The target is an alpha/beta hydrolase fold-5 domain-containing protein from Microbacterium.

Target sequence: MRACQLSSDADGLVLFASYCASDISGSRLPVLSISGSEDGLSTPQKVADARGMLPADAVLVEIPGASHASFGAYGPQAGDGVASIPDTDVDAVVTARVGELATTLH

Starting nanobody, numbered sequentially along the chain: QVQLVESGGGLVQPGGSLRLSCAASRSVSSLYYVGWYRQAPGKERESVASHLRSGSTYYADSVKGRFTISRDNAKNTVYLQMNSLKPEDTAVYYCTTDAPYYRQNSWGQGTQVTVSS

Backbone model:
């Protein structure tokens, strides 16, 4: 869970395996949220419950087979689910989606 | 939205086989992945299998060796071949995808699979 404090010079916000605790639904900044179906910490339900904290045009993507650890450099954490997809394939989707966001910023 | 239409569900005896299809409104080779999820009554939706754009495939442990996901680019369709079916495989099966520049995953309406004597 993140407080989602926006800096005045941000070009956009990318959330990996996380969700906002603070209401930024009024922000004009582009938001990309990428999460995993097997995330036992930032669960699909928690990400869905927090959707209203993001702008209406936020992009939300759930990667099948990814766990919380799939989005970090660390190994498994207690309470996390078990990934069924290698980290390198998660990284490929993340890189593609982040690249798309970057090409659409003005 | 990518439109996804699942088909091929039905009633089958334990040990039987079914093949599910997920027809997409966009070229399936351009999608980042196509995944199959399932949801049984009273349970949370769970990931079953995924087919990445690269051609890589991944499976939940509970279905490995029994289920096979495949992609037919000419028909814009992804298949889930389900063999050696067990009563525990009873669920509504959904396909889902992520595509370039779309705001969220696209989901089909689901197809029921029932494994029962």
């Amino acid at each position: 869970m993140r407080a989602c404090q926006l800096s005045s010079d941000a070009d956009g916000l990318v959330l990996f395996a996380s969700y906002c605790a603070s209401d930024i639904s009024g922000s004009r900044l582009p938001v990309l949220s990428i999460s995993g179906s097997e995330d036992g910490l930032s669960t699909p339900q928690k990400v869905a419950d927090a959707r209203g904290m993001l702008p209406a045009d936020a992009v939300l993507v759930e990667i099948p087979g990814a766990s919380h650890a799939s989005f970090g450099a660390y190994g498994p954490q207690a309470g996390d689910g078990v990934a069924s997809i290698p980290d390198t394939d998660v990284d490929a989707v993340v890189t593609a989606r982040v690249g798309e966001l970057a090409t659409t910023l003005h | 939205q990518v439109q996804l239409v699942e088909s091929g569900g039905g009633l089958v005896q334990p040990g039987g086989s079914l093949r599910l299809s997920c027809a997409a409104s966009r070229s399936v080779s351009s999608l980042y992945y196509v995944g199959w999820y399932r949801q049984a009554p009273g349970k949370e939706r769970e990931s079953v299998a995924s087919h990445l754009r690269s051609g890589s495939t991944y499976y939940a442990d509970s279905v490995k060796g029994r289920f096979t996901i495949s992609r037919d680019n000419a028909k814009n369709t992804v298949y889930l071949q389900m063999n050696s079916l067990k009563p525990e495989d009873t669920a509504v099966y959904y396909c889902t995808t992520d595509a370039p520049y779309y705001r969220q995953n696209s989901w089909g309406q689901g197809t029921q699979v029932t494994v029962s004597s």

All structures and binding effects here are computed rather than measured, and may be mistaken.

Y58I, in CDR2 of the starting nanobody, is predicted to strengthen binding. Tyr58 lies against the target's Ser84, Ile85, Pro86 and Asp89, and hydrogen-bonds to the last of these. Ile58 keeps Ser84 and Ile85 and adds target Pro64, while the binder's Ser54 and Ser56 take over hydrogen bonding to Asp89. Binder Tyr33 loses contact with target Val93. A compact hydrophobic side chain probably suits the proline and isoleucine surface and leaves the serines room to reach the carboxylate. This variant becomes the template.

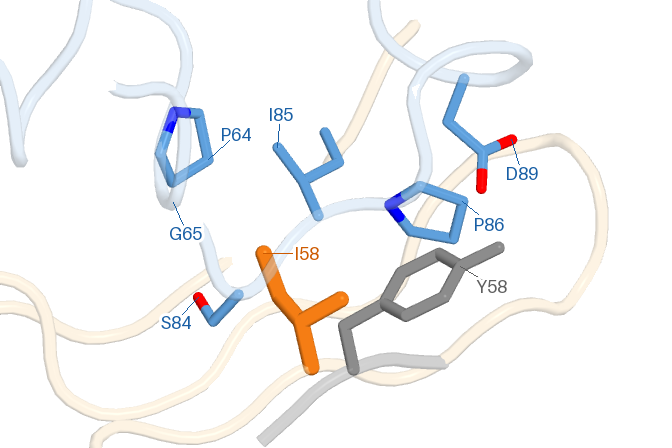
Y58I beside target Pro64, Ser84, Ile85 and Asp89, with the old side chain gray, the new one orange and target residues blue. The close-ups each come from a single predicted structure, whose polar contacts are dashed; the text follows the consensus of the predictions, so the two can differ.

The CDR2 replacement L52F is predicted to weaken binding. Leu52 touches the target's Ile85 and Asp89, and the larger phenylalanine ring retains both while reaching Pro64. Elsewhere, binder Tyr32 stops packing against target Glu100. That loss may offset the added surface, but the contacts give no clear explanation. The template keeps Leu52.

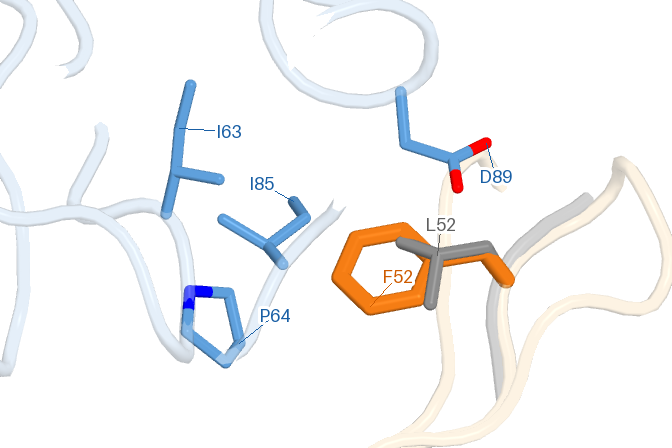
L52F with target Ile63, Pro64, Ile85 and Asp89.

Y101F/R103L, both in CDR3, is predicted to be strongly deleterious. In the template, Tyr101 rests on target Glu100 and forms a hydrogen bond to it through its backbone. Arg103 lies against target Asp57 and pairs main chain to main chain with Leu60, in a target strand. The variant cannot be placed reliably, so its contacts are unknown. Both replacements remove polar groups near acidic residues, but their effects cannot be separated, and neither is kept.

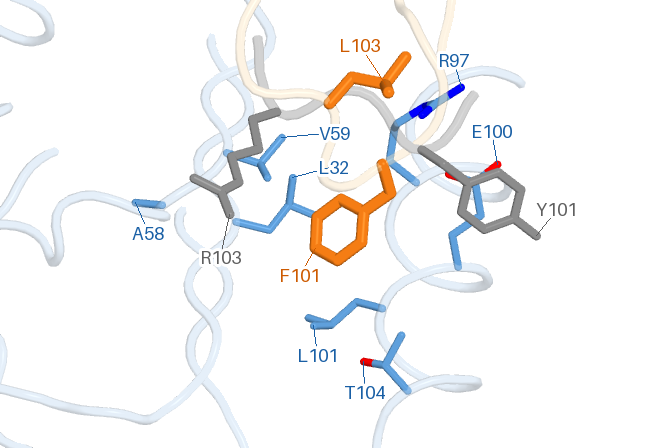
Y101F/R103L with nearby target residues, including Ala58, Val59, Arg97 and Glu100.

Y33L/D98N is predicted to weaken binding greatly. Tyr33, in CDR1, hydrogen-bonds to the backbone of target Glu62 and covers Ile63 and Pro64, whereas Leu33 retains only Pro64. Asp98, in CDR3, touches target Val61 and forms a salt bridge with Arg97, which neutral Asn98 cannot reproduce. The nanobody shifts: its Tyr32 leaves target Arg97 and Glu100 for Ala92 and Val93, and its Thr97 backbone bonds to target Arg97. Loss of the ring, the charge or both may dislodge it. The template is unchanged.

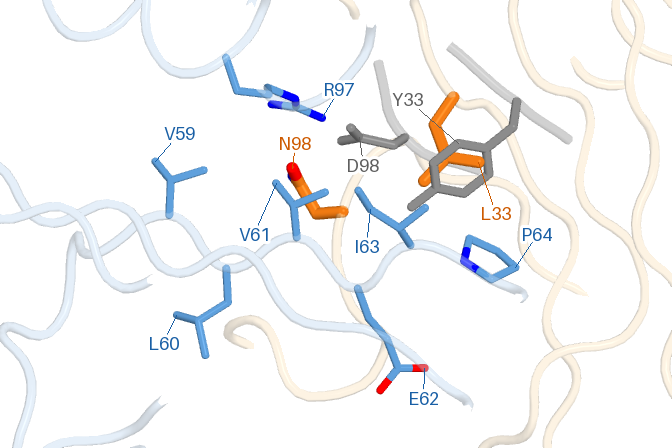
Y33L/D98N against target Val59 to Pro64 and Arg97.

For Y33K/N105M, the prediction is much weaker binding. Tyr33 and the CDR3 residue Asn105 both hydrogen-bond to the target's Glu62 backbone in the template. Lysine offers no flat face for target Pro64, and methionine lacks asparagine's amide, so the pair may loosen the hold on this strand from two positions. No dependable model of the complex emerges to check this, and the variant is dropped.

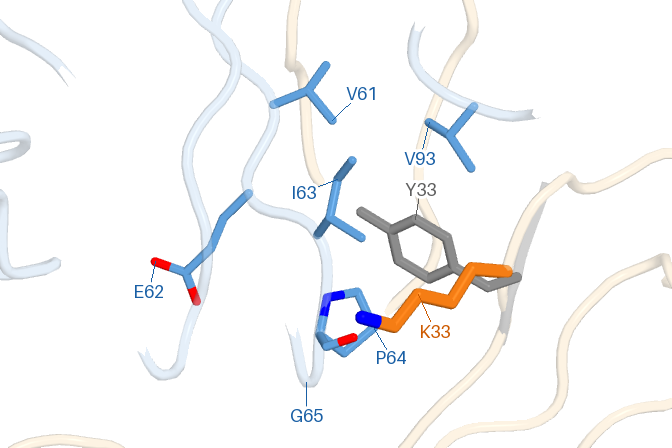
Y33K, laid onto the template's pose, near target Glu62, Ile63 and Pro64.

I58W/D98F is predicted to be highly deleterious. Ile58 fits against the target's Pro64, Ser84 and Ile85, where tryptophan would need considerably more room. Phenylalanine at binder position 98 removes the charge that pairs with target Arg97. Crowding and the missing salt bridge are both plausible causes, but the variant's position on the target is too uncertain to distinguish them. Ile58 and Asp98 stay.

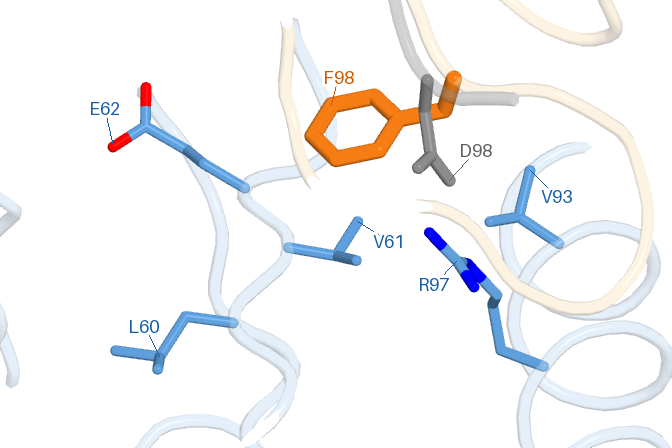
D98F, laid onto the template's pose, near target Val61, Val93 and Arg97.

L52F/Y102E is predicted to be beneficial. Phe52 again adds target Pro64 to the Ile85 and Asp89 contacts of leucine. In CDR3, Glu102 preserves the hydrogen bond from the Tyr102 backbone to target Arg97, and framework Tyr37 loses contact with target Ser37. Because L52F alone is unfavorable on the same template, the gain appears to depend on Y102E. A negative charge near Arg97 may help, although no new salt bridge is seen. Both replacements enter the template.

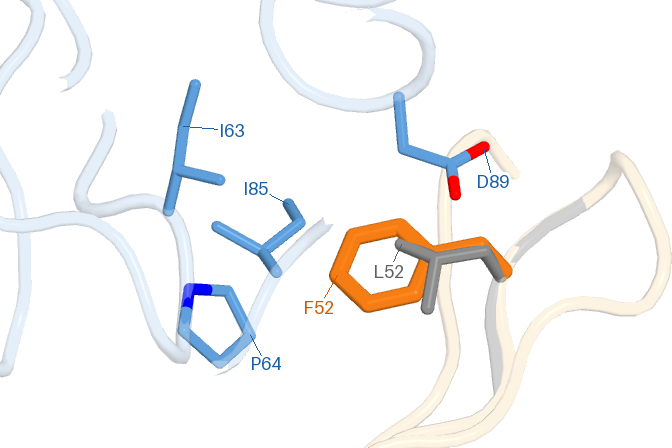
L52F, from the L52F/Y102E variant, with target Pro64, Ile85 and Asp89.

The CDR3 pair A99I/Y101F is predicted to weaken binding. Like Ala99, Ile99 bonds to target Arg97 through its backbone, and Phe101 keeps both the backbone hydrogen bond and the packing of Tyr101 with target Glu100. The unchanged contacts do not account for the result. A branched side chain might constrain the loop, or the tyrosine hydroxyl might be missed beside a polar surface. Neither replacement is retained.

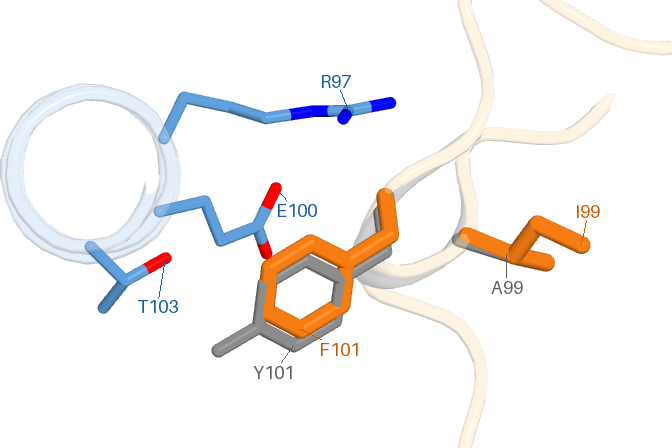
A99I/Y101F with target Arg97, Glu100 and Thr103.

A large loss of binding strength is predicted for R103Y/N105D. Arg103 touches target Asp57, hydrogen-bonds to its backbone and pairs with the main chain of Leu60. Tyr103 makes none of these contacts and rests on target Val59. Asp105 has no persistent partner, plausibly because a carboxylate cannot donate a hydrogen bond as the Asn105 amide can, and is poorly suited to the vicinity of target Glu62. New packing of binder Phe52 on target Ile63, and of binder Asp98 on target Arg97, does not compensate. The template stands.

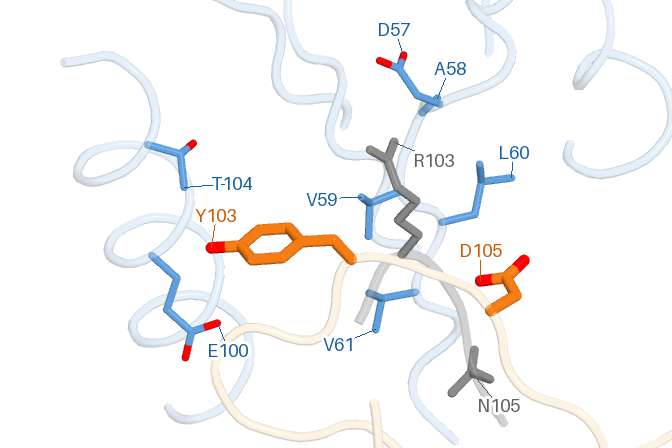
R103Y/N105D along target Asp57 to Val61.

R103T/N105F is predicted to weaken binding severely. Neither new residue stays in contact with the target, so the bonds to the backbones of its Asp57, Leu60 and Glu62 disappear. Framework Tyr37 also loses its hydrogen bond and packing with target Glu62, and binder Ile58 leaves target Ser84, although binder Tyr33 and Phe52 gain target Ile63. The pattern suggests that this end of CDR3 helps seat the neighboring framework. The variant is not carried forward.

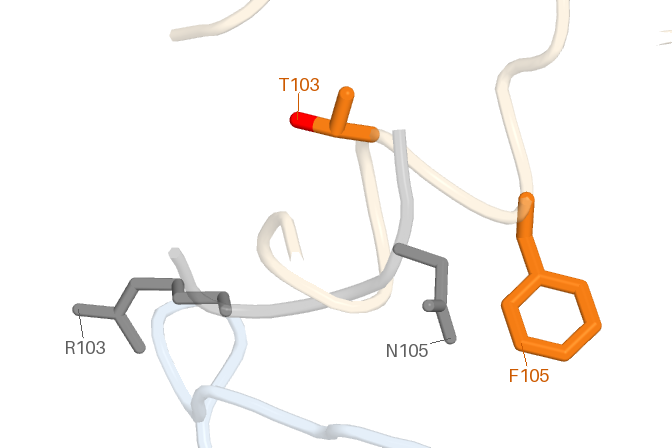
R103T/N105F, with the template laid onto the variant's pose and no target residue near enough to be drawn.

P100D/Y101F is predicted to be deleterious. The binder's Pro100, in CDR3, only grazes target Arg97 and Glu100, and aspartate in its place brings a negative charge close to that glutamate. Phe101 reproduces the contacts of Tyr101, while binder Ile58 loses target Ile85. Repulsion and the loss of proline's rigidity are reasonable explanations, though a contribution from Y101F cannot be excluded. The template keeps Pro100 and Tyr101.

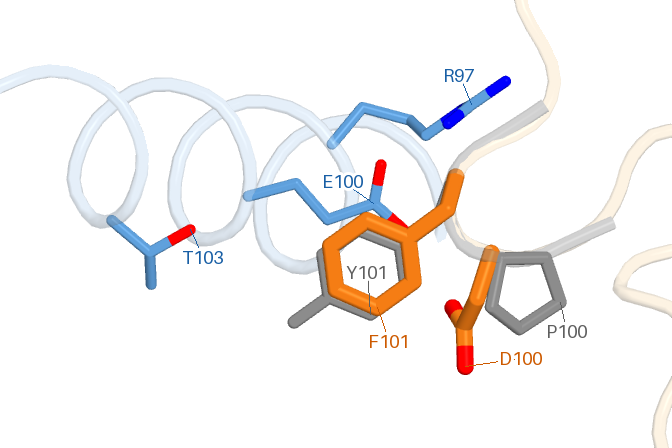
P100D/Y101F near target Arg97, Glu100 and Thr103.

I58Y, which restores the starting residue, is predicted to weaken binding. Tyr58 keeps the isoleucine's contacts with target Pro64, Ser84 and Ile85, adds Gly65 and Glu38, and hydrogen-bonds to Glu38. It does not regain its original bond to target Asp89. Binder Tyr33 and Phe52 also reach target Ile63. The more extensive contacts do not explain the decline, but isoleucine is now preferred over tyrosine in two backgrounds, perhaps because it fits the site more easily. Ile58 remains.

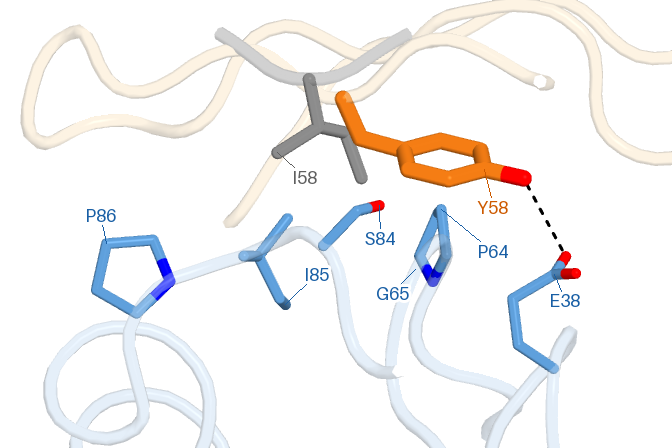
I58Y with target Glu38, Pro64, Gly65, Ser84 and Ile85.

With Y33E/S56N, binding is predicted to weaken markedly. Glu33 loses the tyrosine's hydrogen bond to the target's Glu62 backbone and only brushes Pro64 and Val93. Asn56, in CDR2, still bonds to target Asp89 as serine does. The nanobody moves, costing the Tyr32 contacts with target Arg97 and Glu100 and the Tyr37 bond to target Glu62. Its Tyr32 now touches target Ala92, and its Asp98 backbone bonds to Arg97. A carboxylate on a largely nonpolar patch is the likelier cause, though it is not tested alone. Both replacements are discarded.

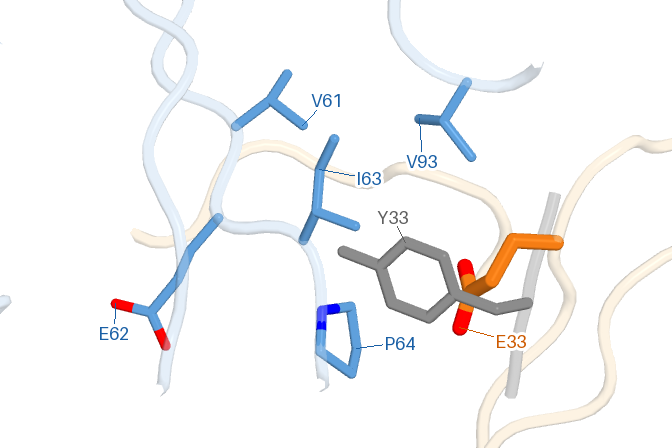
Y33E beside target Glu62, Ile63, Pro64 and Val93.

Y32F/I58L is predicted to be deleterious. In CDR1, Phe32 still lies on the target helix at Ala96 and Arg97 and adds Val93, but lacks the hydroxyl with which Tyr32 bonds to Glu100. Leu58 retains only target Ile85, giving up Pro64 and Ser84, which suggests that the branching of isoleucine matters as well as its hydrophobicity. Either loss could be responsible, and the template is left as it is.

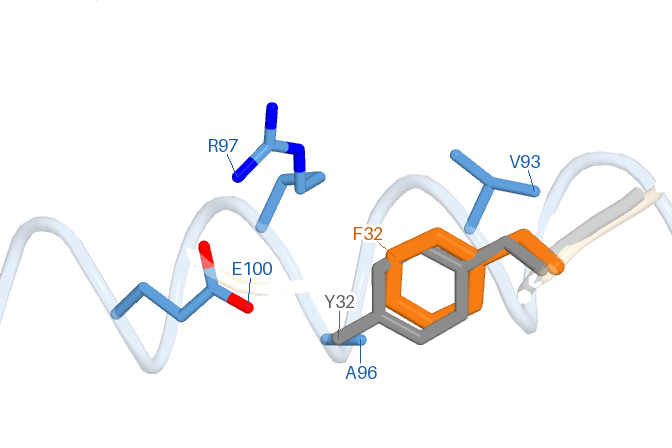
Y32F against target Val93, Ala96, Arg97 and Glu100.

Weaker binding is predicted for I58Y/Y101G. Tyr58 again extends to target Glu38 and Gly65, and binder Tyr33 and Phe52 again touch target Ile63. Gly101 keeps the backbone hydrogen bond to target Glu100 but has no side chain to pack against it. Since I58Y alone is also unfavorable, the cost of removing the ring is unclear, although the backbone bond evidently survives without it. The variant is set aside.

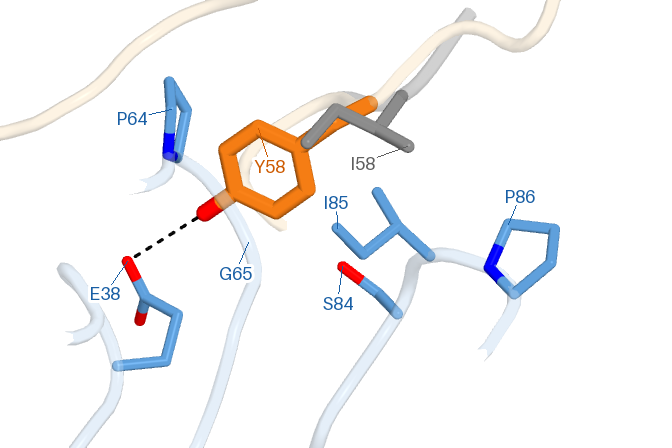
I58Y, from the I58Y/Y101G variant, with target Glu38, Pro64, Ser84 and Ile85.

F52I/D98Y is predicted to be strongly deleterious. Isoleucine replaces the ring that spans the target's Pro64, Ile85 and Asp89, and tyrosine replaces the small acid that touches target Val61 and pairs with Arg97. No trustworthy binding arrangement is obtained. All three variants lacking Asp98 fare much worse than their templates, which points to the salt bridge, though each carries a second replacement. Phe52 and Asp98 are retained.

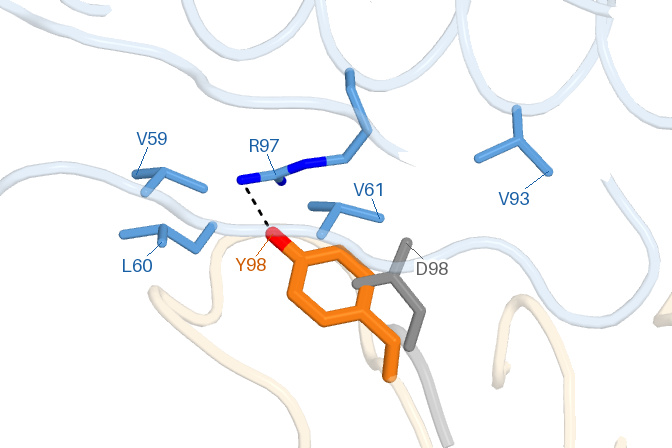
D98Y, laid onto the template's pose, near target Val59, Val61 and Arg97.

I58Y/Q104R is predicted to weaken binding. Tyr58 makes the same contacts as in the single replacement. Gln104, in CDR3, scarcely reaches target Leu60, whereas Arg104 packs against it and hydrogen-bonds to the backbone of target Ala58. It also brings a positive charge close to target Arg51, which may cancel these gains. Whatever its own effect, Q104R does not overcome the predicted cost of I58Y, and neither is adopted.

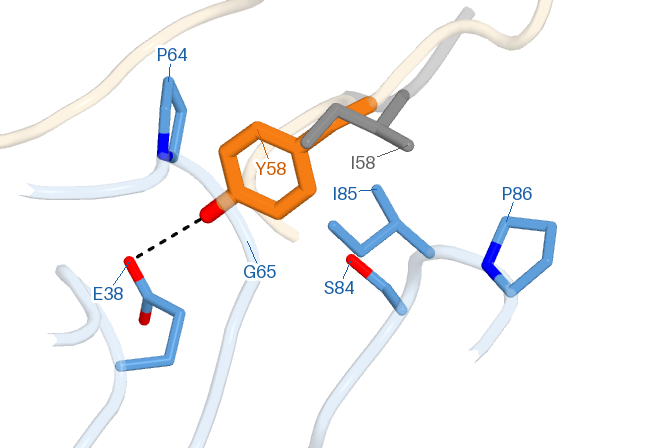
I58Y, from the I58Y/Q104R variant, with target Glu38, Gly65, Ser84 and Ile85.

S56K/N105D is predicted to weaken binding substantially. Lys56 lies on target Pro86 and abandons the serine's hydrogen bond to Asp89, despite its complementary charge. Asp105 loses the bond to the target's Glu62 backbone and only skims that strand. Binder Phe52 trades target Asp89 for Ile63, binder Arg103 gains target Val59, and framework Arg45 forms a salt bridge with target Glu62. These additions apparently cannot replace two short, well-placed hydrogen bonds, and the template is unchanged.

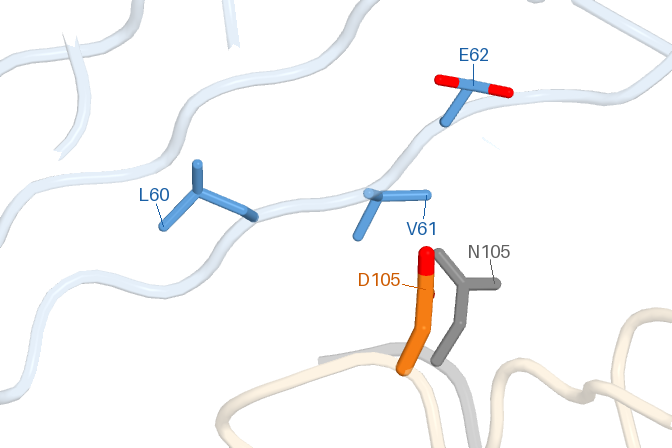
N105D next to target Leu60, Val61 and Glu62.

Y33W/R103N is predicted to strengthen binding. Trp33 stays on target Pro64 but gives up the tyrosine's hydrogen bond to the Glu62 backbone. Asn103 loses the arginine's contacts with target Asp57 yet preserves the main-chain pairing with Leu60, and binder Asn105 gains packing on target Val61. The broader ring may cover the proline better, and the shorter side chain may let CDR3 settle against the strand, but the two effects are not separable. The lost contacts appear dispensable in this combination, which becomes the template.

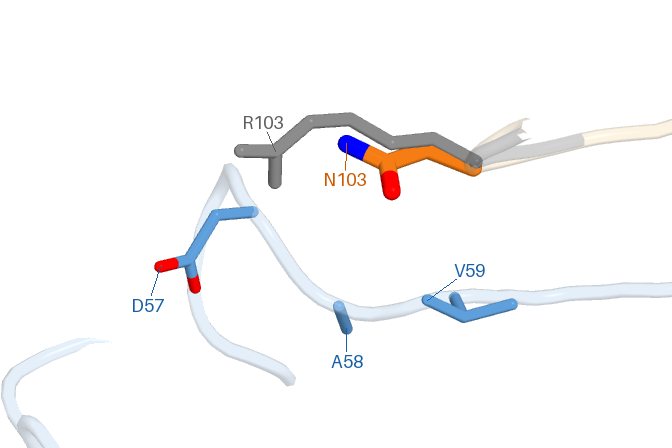
R103N beside target Asp57, Ala58 and Val59.

The best design overall carries Y33W/L52F/Y58I/Y102E/R103N. It is predicted to bind much more strongly than the starting nanobody, and its interface is modelled with confidence.

Final sequence: QVQLVESGGGLVQPGGSLRLSCAASRSVSSLYWVGWYRQAPGKERESVASHFRSGSTIYADSVKGRFTISRDNAKNTVYLQMNSLKPEDTAVYYCTTDAPYENQNSWGQGTQVTVSS

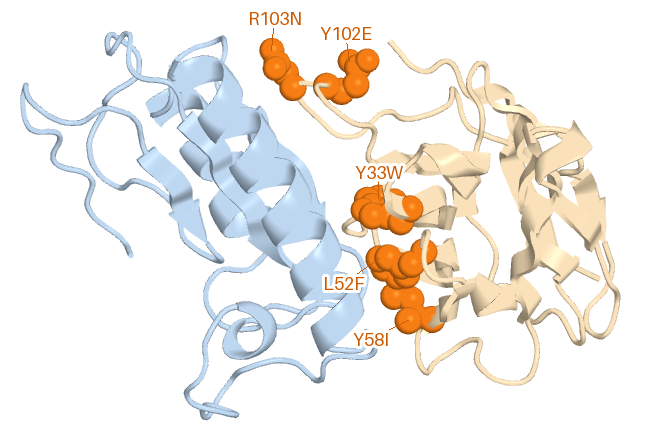
The final complex, with the target pale blue, the nanobody pale orange and side chains that differ from the start as orange spheres.

The predictions favor a binder that covers the target's Pro64 and Ile85 with hydrophobic side chains: an aromatic ring at binder position 33, isoleucine at 58 rather than tyrosine, and phenylalanine at 52, which is favorable here only alongside Glu102. Beside this patch, binder Ser54 and Ser56 supply small hydrogen-bond donors to target Asp89. On the target helix, the favored arrangement is binder Asp98 paired with Arg97, the Tyr32 hydroxyl bonded to Glu100, and the backbones of binder residues 99, 101 and 102 bonded to the same two residues. Along the target strand, it is main-chain pairing with Leu60 from binder position 103, which asparagine and arginine both support, with Asn105 and Tyr37 holding target Glu62.

The predictions disfavor variants that replace Asp98 or Asn105, put a charged or aliphatic residue at binder position 33, place an acid near target Glu100, or detach CDR3 from the strand. Most of this evidence comes from paired replacements, so individual contributions remain uncertain. Extra contacts alone do not reliably improve predicted binding.